# A nanobody against an EthD family reductase

The target was a bacterial EthD family reductase, or possibly one domain of it.

Target sequence: MFKVIGIIKRPLGMDFDAFKTWWLTEHAPKVKQWPGLVKYTINLCTTPDQPFDGVAEVWFETRAAMDAVFDTPQGQYARAGATATASSLVILLSEEHPIVT

Starting nanobody sequence: QVQLVETGGGLVQAGGSLRLSCAASGRTDNIHATAWFRQAPGTEREFVALIIFDGFTYYADSVKGRFVISRDNDKNMAYLQMNSLKSEDTAIYYCGARVASKGLFSVFSEGSIYWGQGTQVTVSS

The predicted pose of the binder on its target:
Amino acid sequence: MFKVIGIIKRPLGMDFDAFKTWWLTEHAPKVKQWPGLVKYTINLCTTPDQPFDGVAEVWFETRAAMDAVFDTPQGQYARAGATATASSLVILLSEEHPIVT
Amino acid sequence: QVQLVETGGGLVQAGGSLRLSCAASGRTDNIHATAWFRQAPGTEREFVALIIFDGFTYYADSVKGRFVISRDNDKNMAYLQMNSLKSEDTAIYYCGARVASKGLFSVFSEGSIYWGQGTQVTVSS
Repeated sequence: MFKVIGIIKRPLGMDFDAFKTWWLTEHAPKVKQWPGLVKYTINLCTTPDQPFDGVAEVWFETRAAMDAVFDTPQGQYARAGATATASSLVILLSEEHPIVT
Repeated sequence: QVQLVETGGGLVQAGGSLRLSCAASGRTDNIHATAWFRQAPGTEREFVALIIFDGFTYYADSVKGRFVISRDNDKNMAYLQMNSLKSEDTAIYYCGARVASKGLFSVFSEGSIYWGQGTQVTVSS
């Protein structure tokens, strides 16, 4: 499968619980609308001293669907929300290679 | 390129109100977030409030319930309504805007931040 990975750090001045609430209640509903999305997971960091606050993972069956997602209105809308909020954002387009299933 | 100008600062009695304005000019169609920060002499710049393009707002605990951030996209304006002002609210207030960057996937920053020059707020006891 293919995966969009979003690595996010909260904005300056926002505490972690507010960031978690924003991500789960404001941002995630936008990402759920992405065409071709088959699975979606948000991974929140469990300790405060990490370089980022969390990692989003969005699965696609095809590389073509993954590569095109940010050309869609839904992908652009969600990316705009993330870039408006995050102090740091890294987006990776990746191929998943399961090692242990 | 975005230019930001803050207005509405001044001297006010404790318990009073002020409304700060942040006028944006230039390429304002890609502003995705506006924030207010403040800095008192001898302190670090402190976050006050945030509004993003979809209407989500967030406030520092020290101002929550007293300050209201808003924007008027038709006028390219953002506002900070400051009520029940206290002497500890005395500071220079800065607005900042984050703009979107297109076509970038693997970046440590997806957009640019622009800052105004600041406006002084003085709360007398």

The site comprised a loop and helix from Pro11 to Lys30, a helical stretch from Phe70 to Thr85, and a strand from Ser87 to Leu93. Numbering ran sequentially along each chain, without an antibody scheme.

All structures and all rises or falls in binding were computed, and no experiment checked them. Each design was compared with the parent sequence, the best one up to that point. Edits were always in the nanobody.

## CDR3 along the helix and strand

The first design put serine in place of Leu104 and glutamate in place of Phe108, and computed binding held about level. Position 104 still hydrogen-bonded to the target's Arg79 through its backbone, which needs no particular side chain. The nanobody's Glu110 lost its salt bridge to Arg79, while CDR3 gained strand contacts that may have compensated. The edits were not kept.

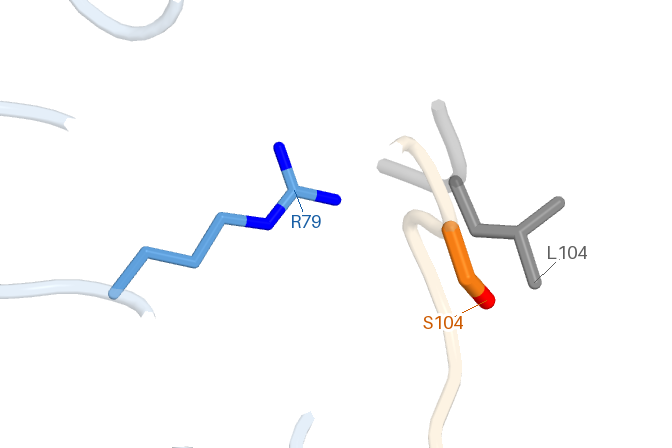
Serine in place of Leu104 near the target's Arg79, with the old side chain gray, the new one orange and target residues blue. These views use one predicted model apiece and draw its polar contacts as dashes; the text follows the consensus of the predictions, so the two can differ.

With valine in place of Arg98, computed binding went down sharply. The arginine had hydrogen-bonded to the target's backbone at Thr83 and Ala86 and rested against Ala84. Valine's side chain cannot make such bonds, and no reliable pose emerged, suggesting that this parent sequence depended on them.

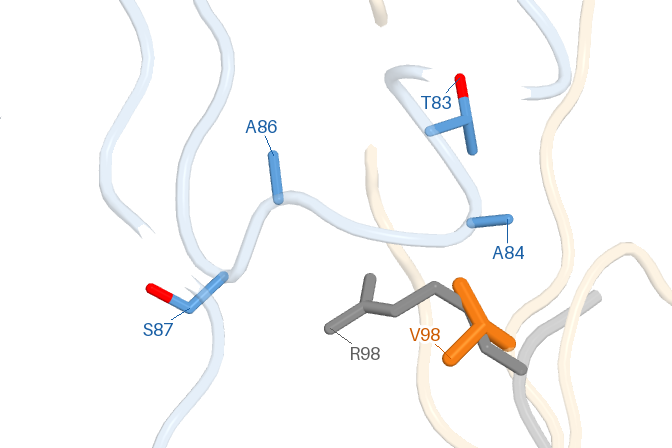
Valine in place of Arg98, with the target's Thr83, Ala84, Ala86 and Ser87.

Threonine in place of Phe105 made little difference to the prediction and was not adopted. The ring's contact with the target's Leu93 disappeared, as did the salt bridge from the nanobody's Glu110. Neither seemed essential here.

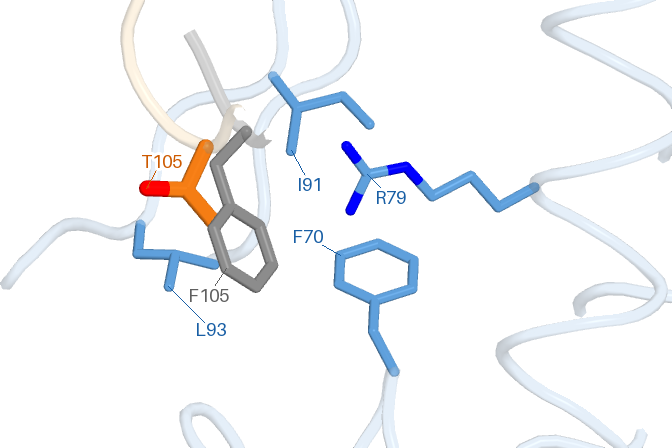
Threonine in place of Phe105, with the target's Phe70, Arg79, Ile91 and Leu93.

## CDR1 and its neighbors around the target's Ala84

Valine in place of His32 came out ahead in the prediction. Histidine had lain against the target's Ala80 and Ala84, whereas valine met Thr83 and Ala84. A compact nonpolar side chain probably suited this methyl-rich surface better than a polar ring. This became the parent sequence.

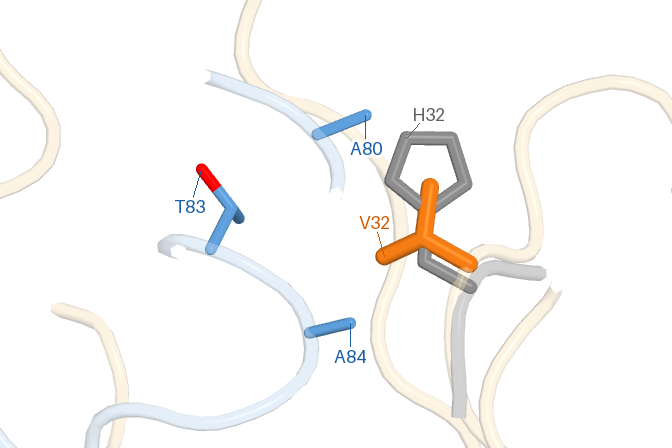
Valine in place of His32, with the target's Ala80, Thr83 and Ala84.

The next design carried leucine in place of Ala33, leucine in place of Phe56 and threonine in place of Ser109, and it fell far behind in the prediction. In the parent sequence, Ala33 had touched the target's Ala84, Phe56 had nestled against Met14, Trp22 and Glu26, and Ser109 had bonded to the Ser87 backbone. No dependable pose remained. Losing the aromatic ring was a plausible cause, but no edit was tested alone.

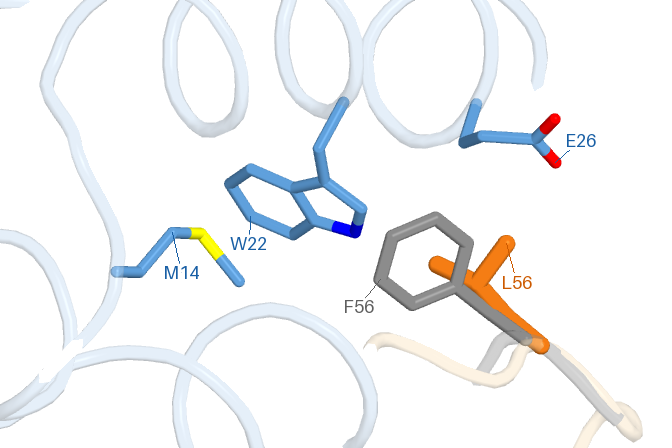
Leucine in place of Phe56, with the target's Met14, Trp22 and Glu26.

Aspartate in place of Ala33 and aspartate in place of Ser109 sent computed binding steeply down, again without a trustworthy pose. The old residues had faced the target's Ala84 and the backbone of Ser87. Negative charges may have been poorly accommodated near methyl groups and backbone oxygens.

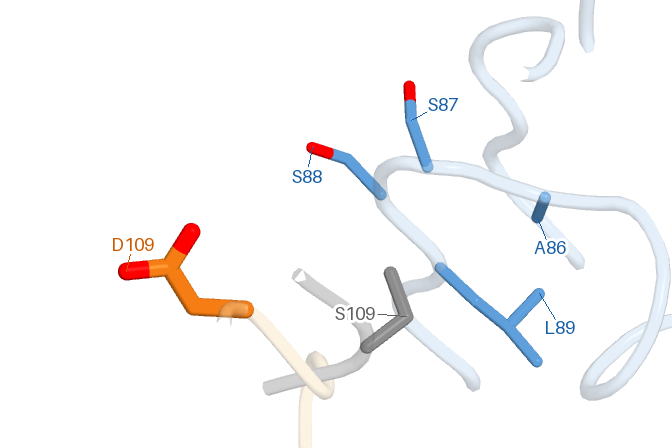
Aspartate in place of Ser109, with the target's Ala86, Ser87, Ser88 and Leu89.

With arginine in place of Ala33, leucine in place of Ala100 and proline in place of Phe108, computed binding went up. Arg33 preserved the contact with the target's Ala84 and added hydrogen bonds to the backbone of Ala84 and Thr85. Carbonyls at a helix end are natural partners for arginine. Leu100 settled against the target's Thr83, which alanine had only grazed, and Leu104 gained contact with the target's Ile91. Position 108 had no lasting contact before or after. All three edits entered the parent sequence, their separate contributions unknown.

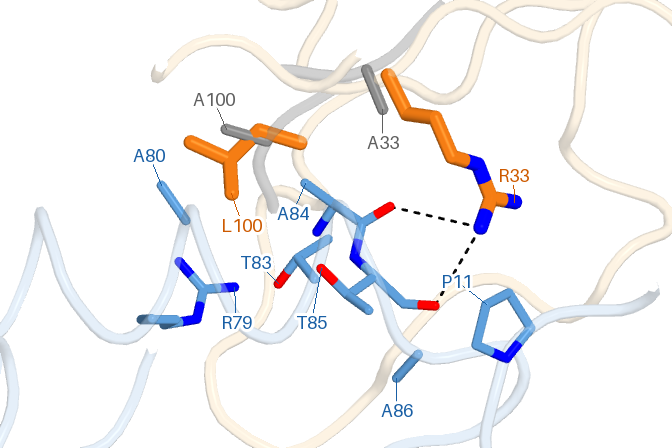
Arginine in place of Ala33 and leucine in place of Ala100, with target residues including Thr83, Ala84 and Thr85.

## CDR2 and CDR3 against the helices

Isoleucine in place of Asp54, together with tyrosine in place of Pro108, came out behind in the prediction. Aspartate's salt bridge with the target's Lys30 was gone, and the nanobody's Val32, Arg33 and Phe53 each lost some helix packing. New contacts, including Tyr108 against the target's Val90, apparently did not make up for this.

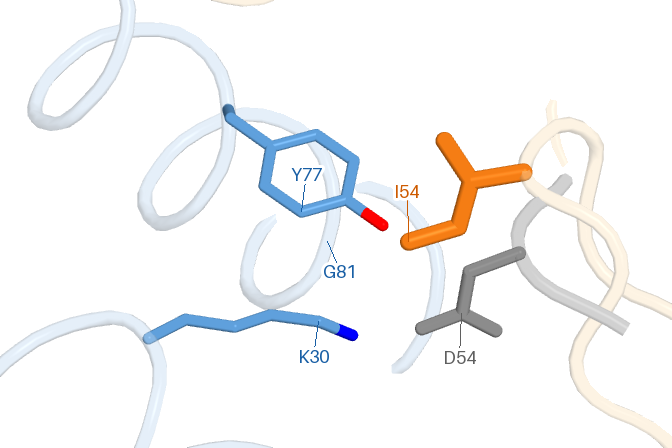
Isoleucine in place of Asp54, with the target's Lys30, Tyr77 and Gly81.

Computed binding went down with tyrosine in place of Arg98 and phenylalanine in place of Ser106. Tyrosine did not reproduce arginine's bonds to the target's Thr83 and Ala86 backbone, and Phe106 merely brushed the strand, where serine had made no lasting contact. Contacts from the nanobody's Val32, Ser101 and Leu104 also slipped, suggesting a wider disturbance.

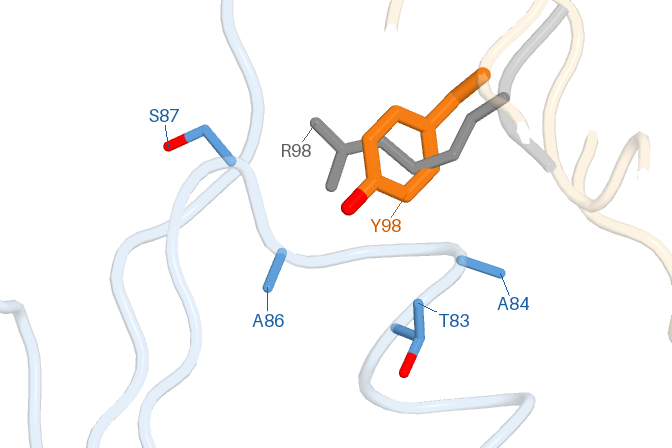
Tyrosine in place of Arg98, with the target's Thr83, Ala84, Ala86 and Ser87.

A design with glutamate in place of Asp54, lysine in place of Ser101 and glutamine in place of Lys102 finished far behind in the prediction. Glu54 retained the salt bridge to the target's Lys30, and position 102 gave up only a faint contact. Lys101 lost serine's side-chain bond to the target's Arg79 and brought a like charge near it, a possible but unisolated cause.

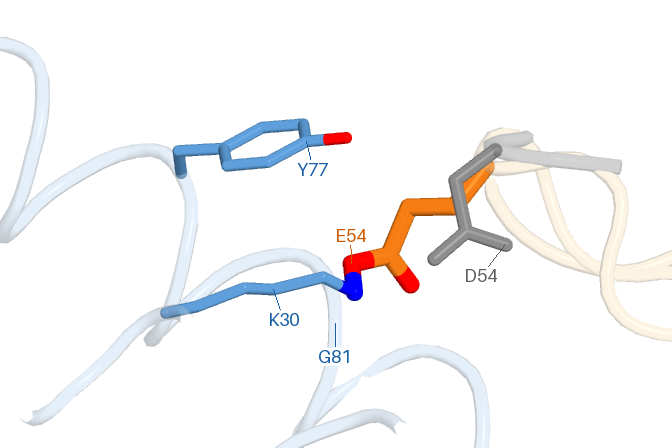
Glutamate in place of Asp54, with the target's Lys30, Tyr77 and Gly81.

Lysine in place of Phe53 and aspartate in place of Ser101 produced a large drop in computed binding, with no credible pose. Phe53 had covered the target's Tyr77, Ala80, Gly81 and Ala84, where small residues leave a flat patch suited to a ring. Lysine probably fitted it poorly, although disturbing Ser101's bonds to the target's Arg79 may also have mattered.

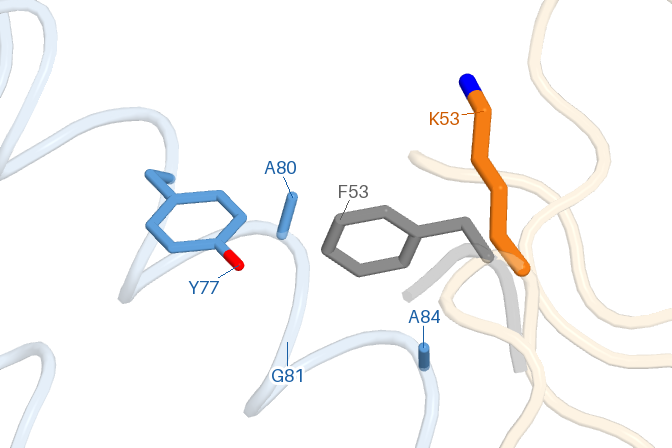
Lysine in place of Phe53, with the target's Tyr77, Ala80, Gly81 and Ala84.

With asparagine in place of Arg98 and histidine in place of Leu100, the design landed well behind in the prediction. Asparagine made none of arginine's bonds to the target's backbone, and histidine lay against the target's Ala80 instead of Thr83. Both edits thus gave up contact with Thr83, and either could have been costly.

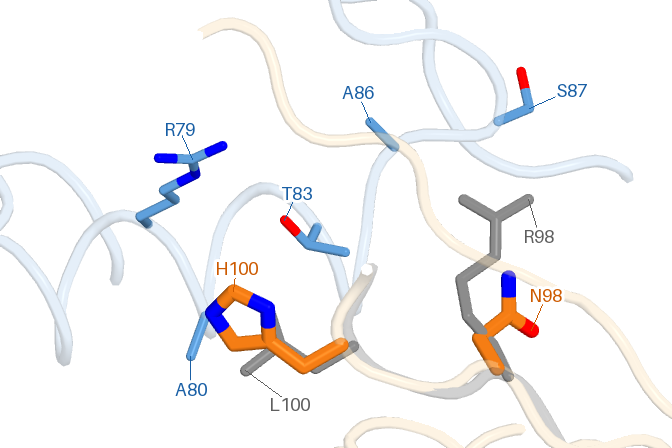
Asparagine in place of Arg98 and histidine in place of Leu100, with the target's Arg79, Ala80, Thr83, Ala86 and Ser87.

## CDR3 at the edge of the strand

Glycine in place of Ser109 brought computed binding far down. Serine had no stable contact in this parent sequence, and glycine only skimmed the target's Thr83. However, the nanobody's Leu104 and Phe105 lost their hold on the target's Phe70, Ile91 and Leu93. Glycine's flexibility may have let this version of the loop rearrange.

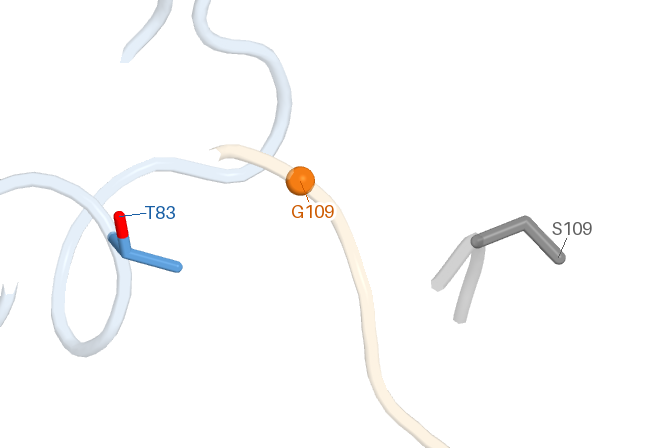
Glycine in place of Ser109 near the target's Thr83, with the old binder laid onto the new pose.

Threonine in place of Ser101 and isoleucine in place of Val107 moved ahead in the prediction. Unlike valine, Ile107 leaned on the target's Leu89 and hydrogen-bonded to it backbone to backbone, as neighboring strands do. This may have outweighed Thr101's loss of bonds to the target's Arg79 and Leu104's loss of packing. Both edits joined the parent sequence.

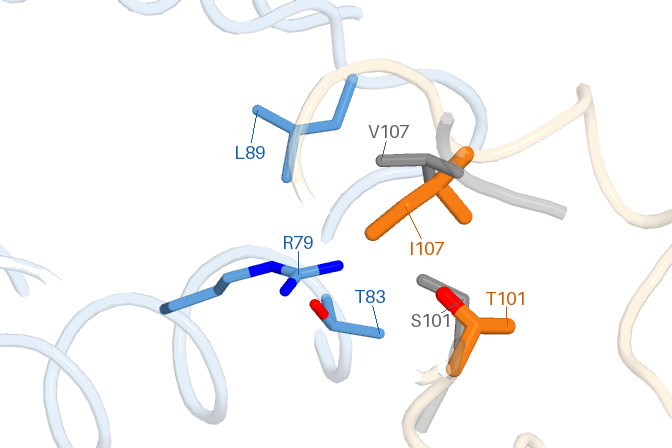
Threonine in place of Ser101 and isoleucine in place of Val107, with the target's Arg79, Thr83 and Leu89.

Computed binding declined with threonine in place of Phe105, valine in place of Ile107 and glycine in place of Ser109. Positions 105 and 107 lost their backbone pairing with the target's Ile91 and Leu89, along with their packing, while position 109 stayed marginal. The loop seemed to have loosened from the strand, and the nanobody's Tyr58 also lost its bond to the target's Asp15.

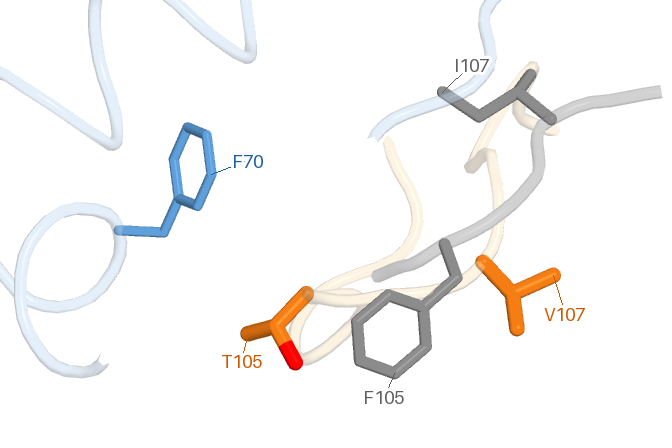
Threonine in place of Phe105 and valine in place of Ile107, with the target's Phe70 and the old binder laid onto the new pose.

Valine in place of Arg98, combined with glycine in place of Ser109, came out ahead in the prediction and became the parent sequence. Arginine's bonds to the target's Ala86 and Ser87 backbone vanished, and neither new residue made much contact. However, the nanobody's Arg33 now bonded to the target's Ala86, while Leu100 and Thr101 engaged the target's Arg79. Each edit had fared badly alone in an earlier parent sequence. Arg33, absent when valine was first tried, may have taken over the anchoring role, but the contacts did not explain why glycine was now tolerated.

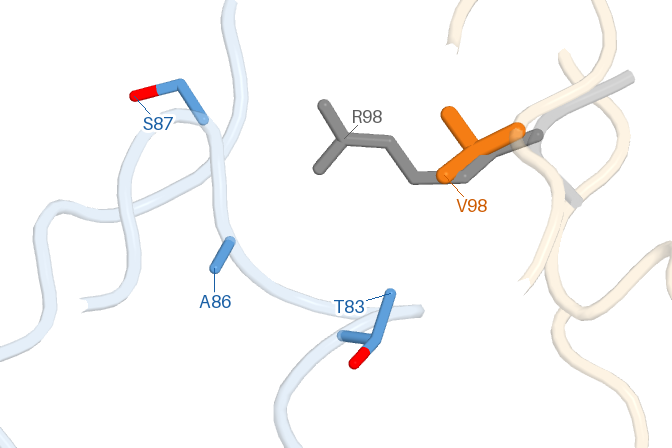
Valine in place of Arg98, with the target's Thr83, Ala86 and Ser87.

## CDR1 and CDR2 across the site

With phenylalanine in place of Val32, aspartate in place of Leu50 and leucine in place of Phe56, computed binding fell heavily, and no pose was convincing. Val32 had fitted against the target's Thr83 and Ala84, Leu50 had lain near Pro11 and Met14, and Phe56 had met Met14, Trp22 and Glu26. Crowding, a buried charge or the missing ring could each have been responsible.

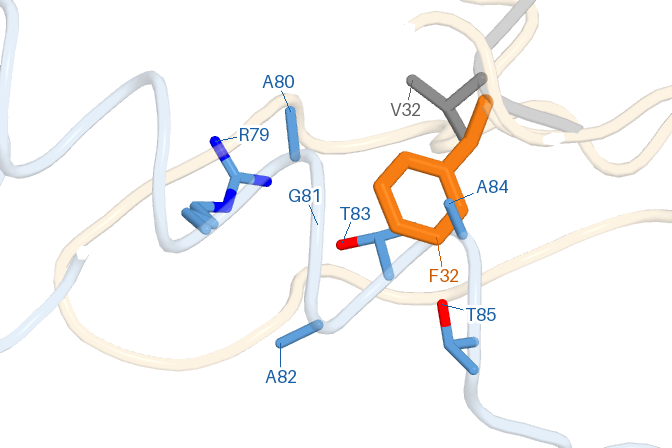
Phenylalanine in place of Val32 beside the target's Arg79 to Thr85, with the variant laid onto the earlier design's pose.

## What the target wants from a binder

The best design carried Val32, Arg33, Val98, Leu100, Thr101, Ile107, Pro108 and Gly109. It finished far ahead of the start in the prediction, with a confidently modelled interface.

Final nanobody sequence: QVQLVETGGGLVQAGGSLRLSCAASGRTDNIVRTAWFRQAPGTEREFVALIIFDGFTYYADSVKGRFVISRDNDKNMAYLQMNSLKSEDTAIYYCGAVVLTKGLFSIPGEGSIYWGQGTQVTVSS

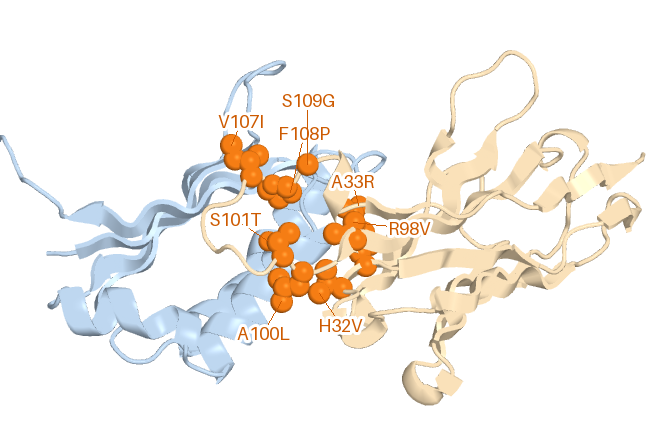
The final complex, with the target pale blue, the binder pale orange and side chains that differ from the start as orange spheres.

The predictions favored nonpolar cover for the target's helix from Tyr77 to Ala84, supplied by a compact Val32, an aromatic Phe53 and an aliphatic Leu100. They also favored an arginine reaching the backbone at that helix's end, first from position 98 and finally from 33. Across the site, the leading designs kept the nanobody's Phe56 and Tyr58 against the target's Met14, and an acidic Asp54 opposite its Lys30. In CDR3, they favored a small hydroxyl side chain at 101 beside the target's Arg79, and hydrophobic residues at 104, 105 and 107 along the strand.

The predictions argued against losing the rings at 53 or 56, placing a charge at 101, or introducing aspartate at 33, 50 or 109, though all were tested only in combination. Edits at 98 and 109 depended on the surrounding sequence, so both were worth retesting once their neighbors had changed.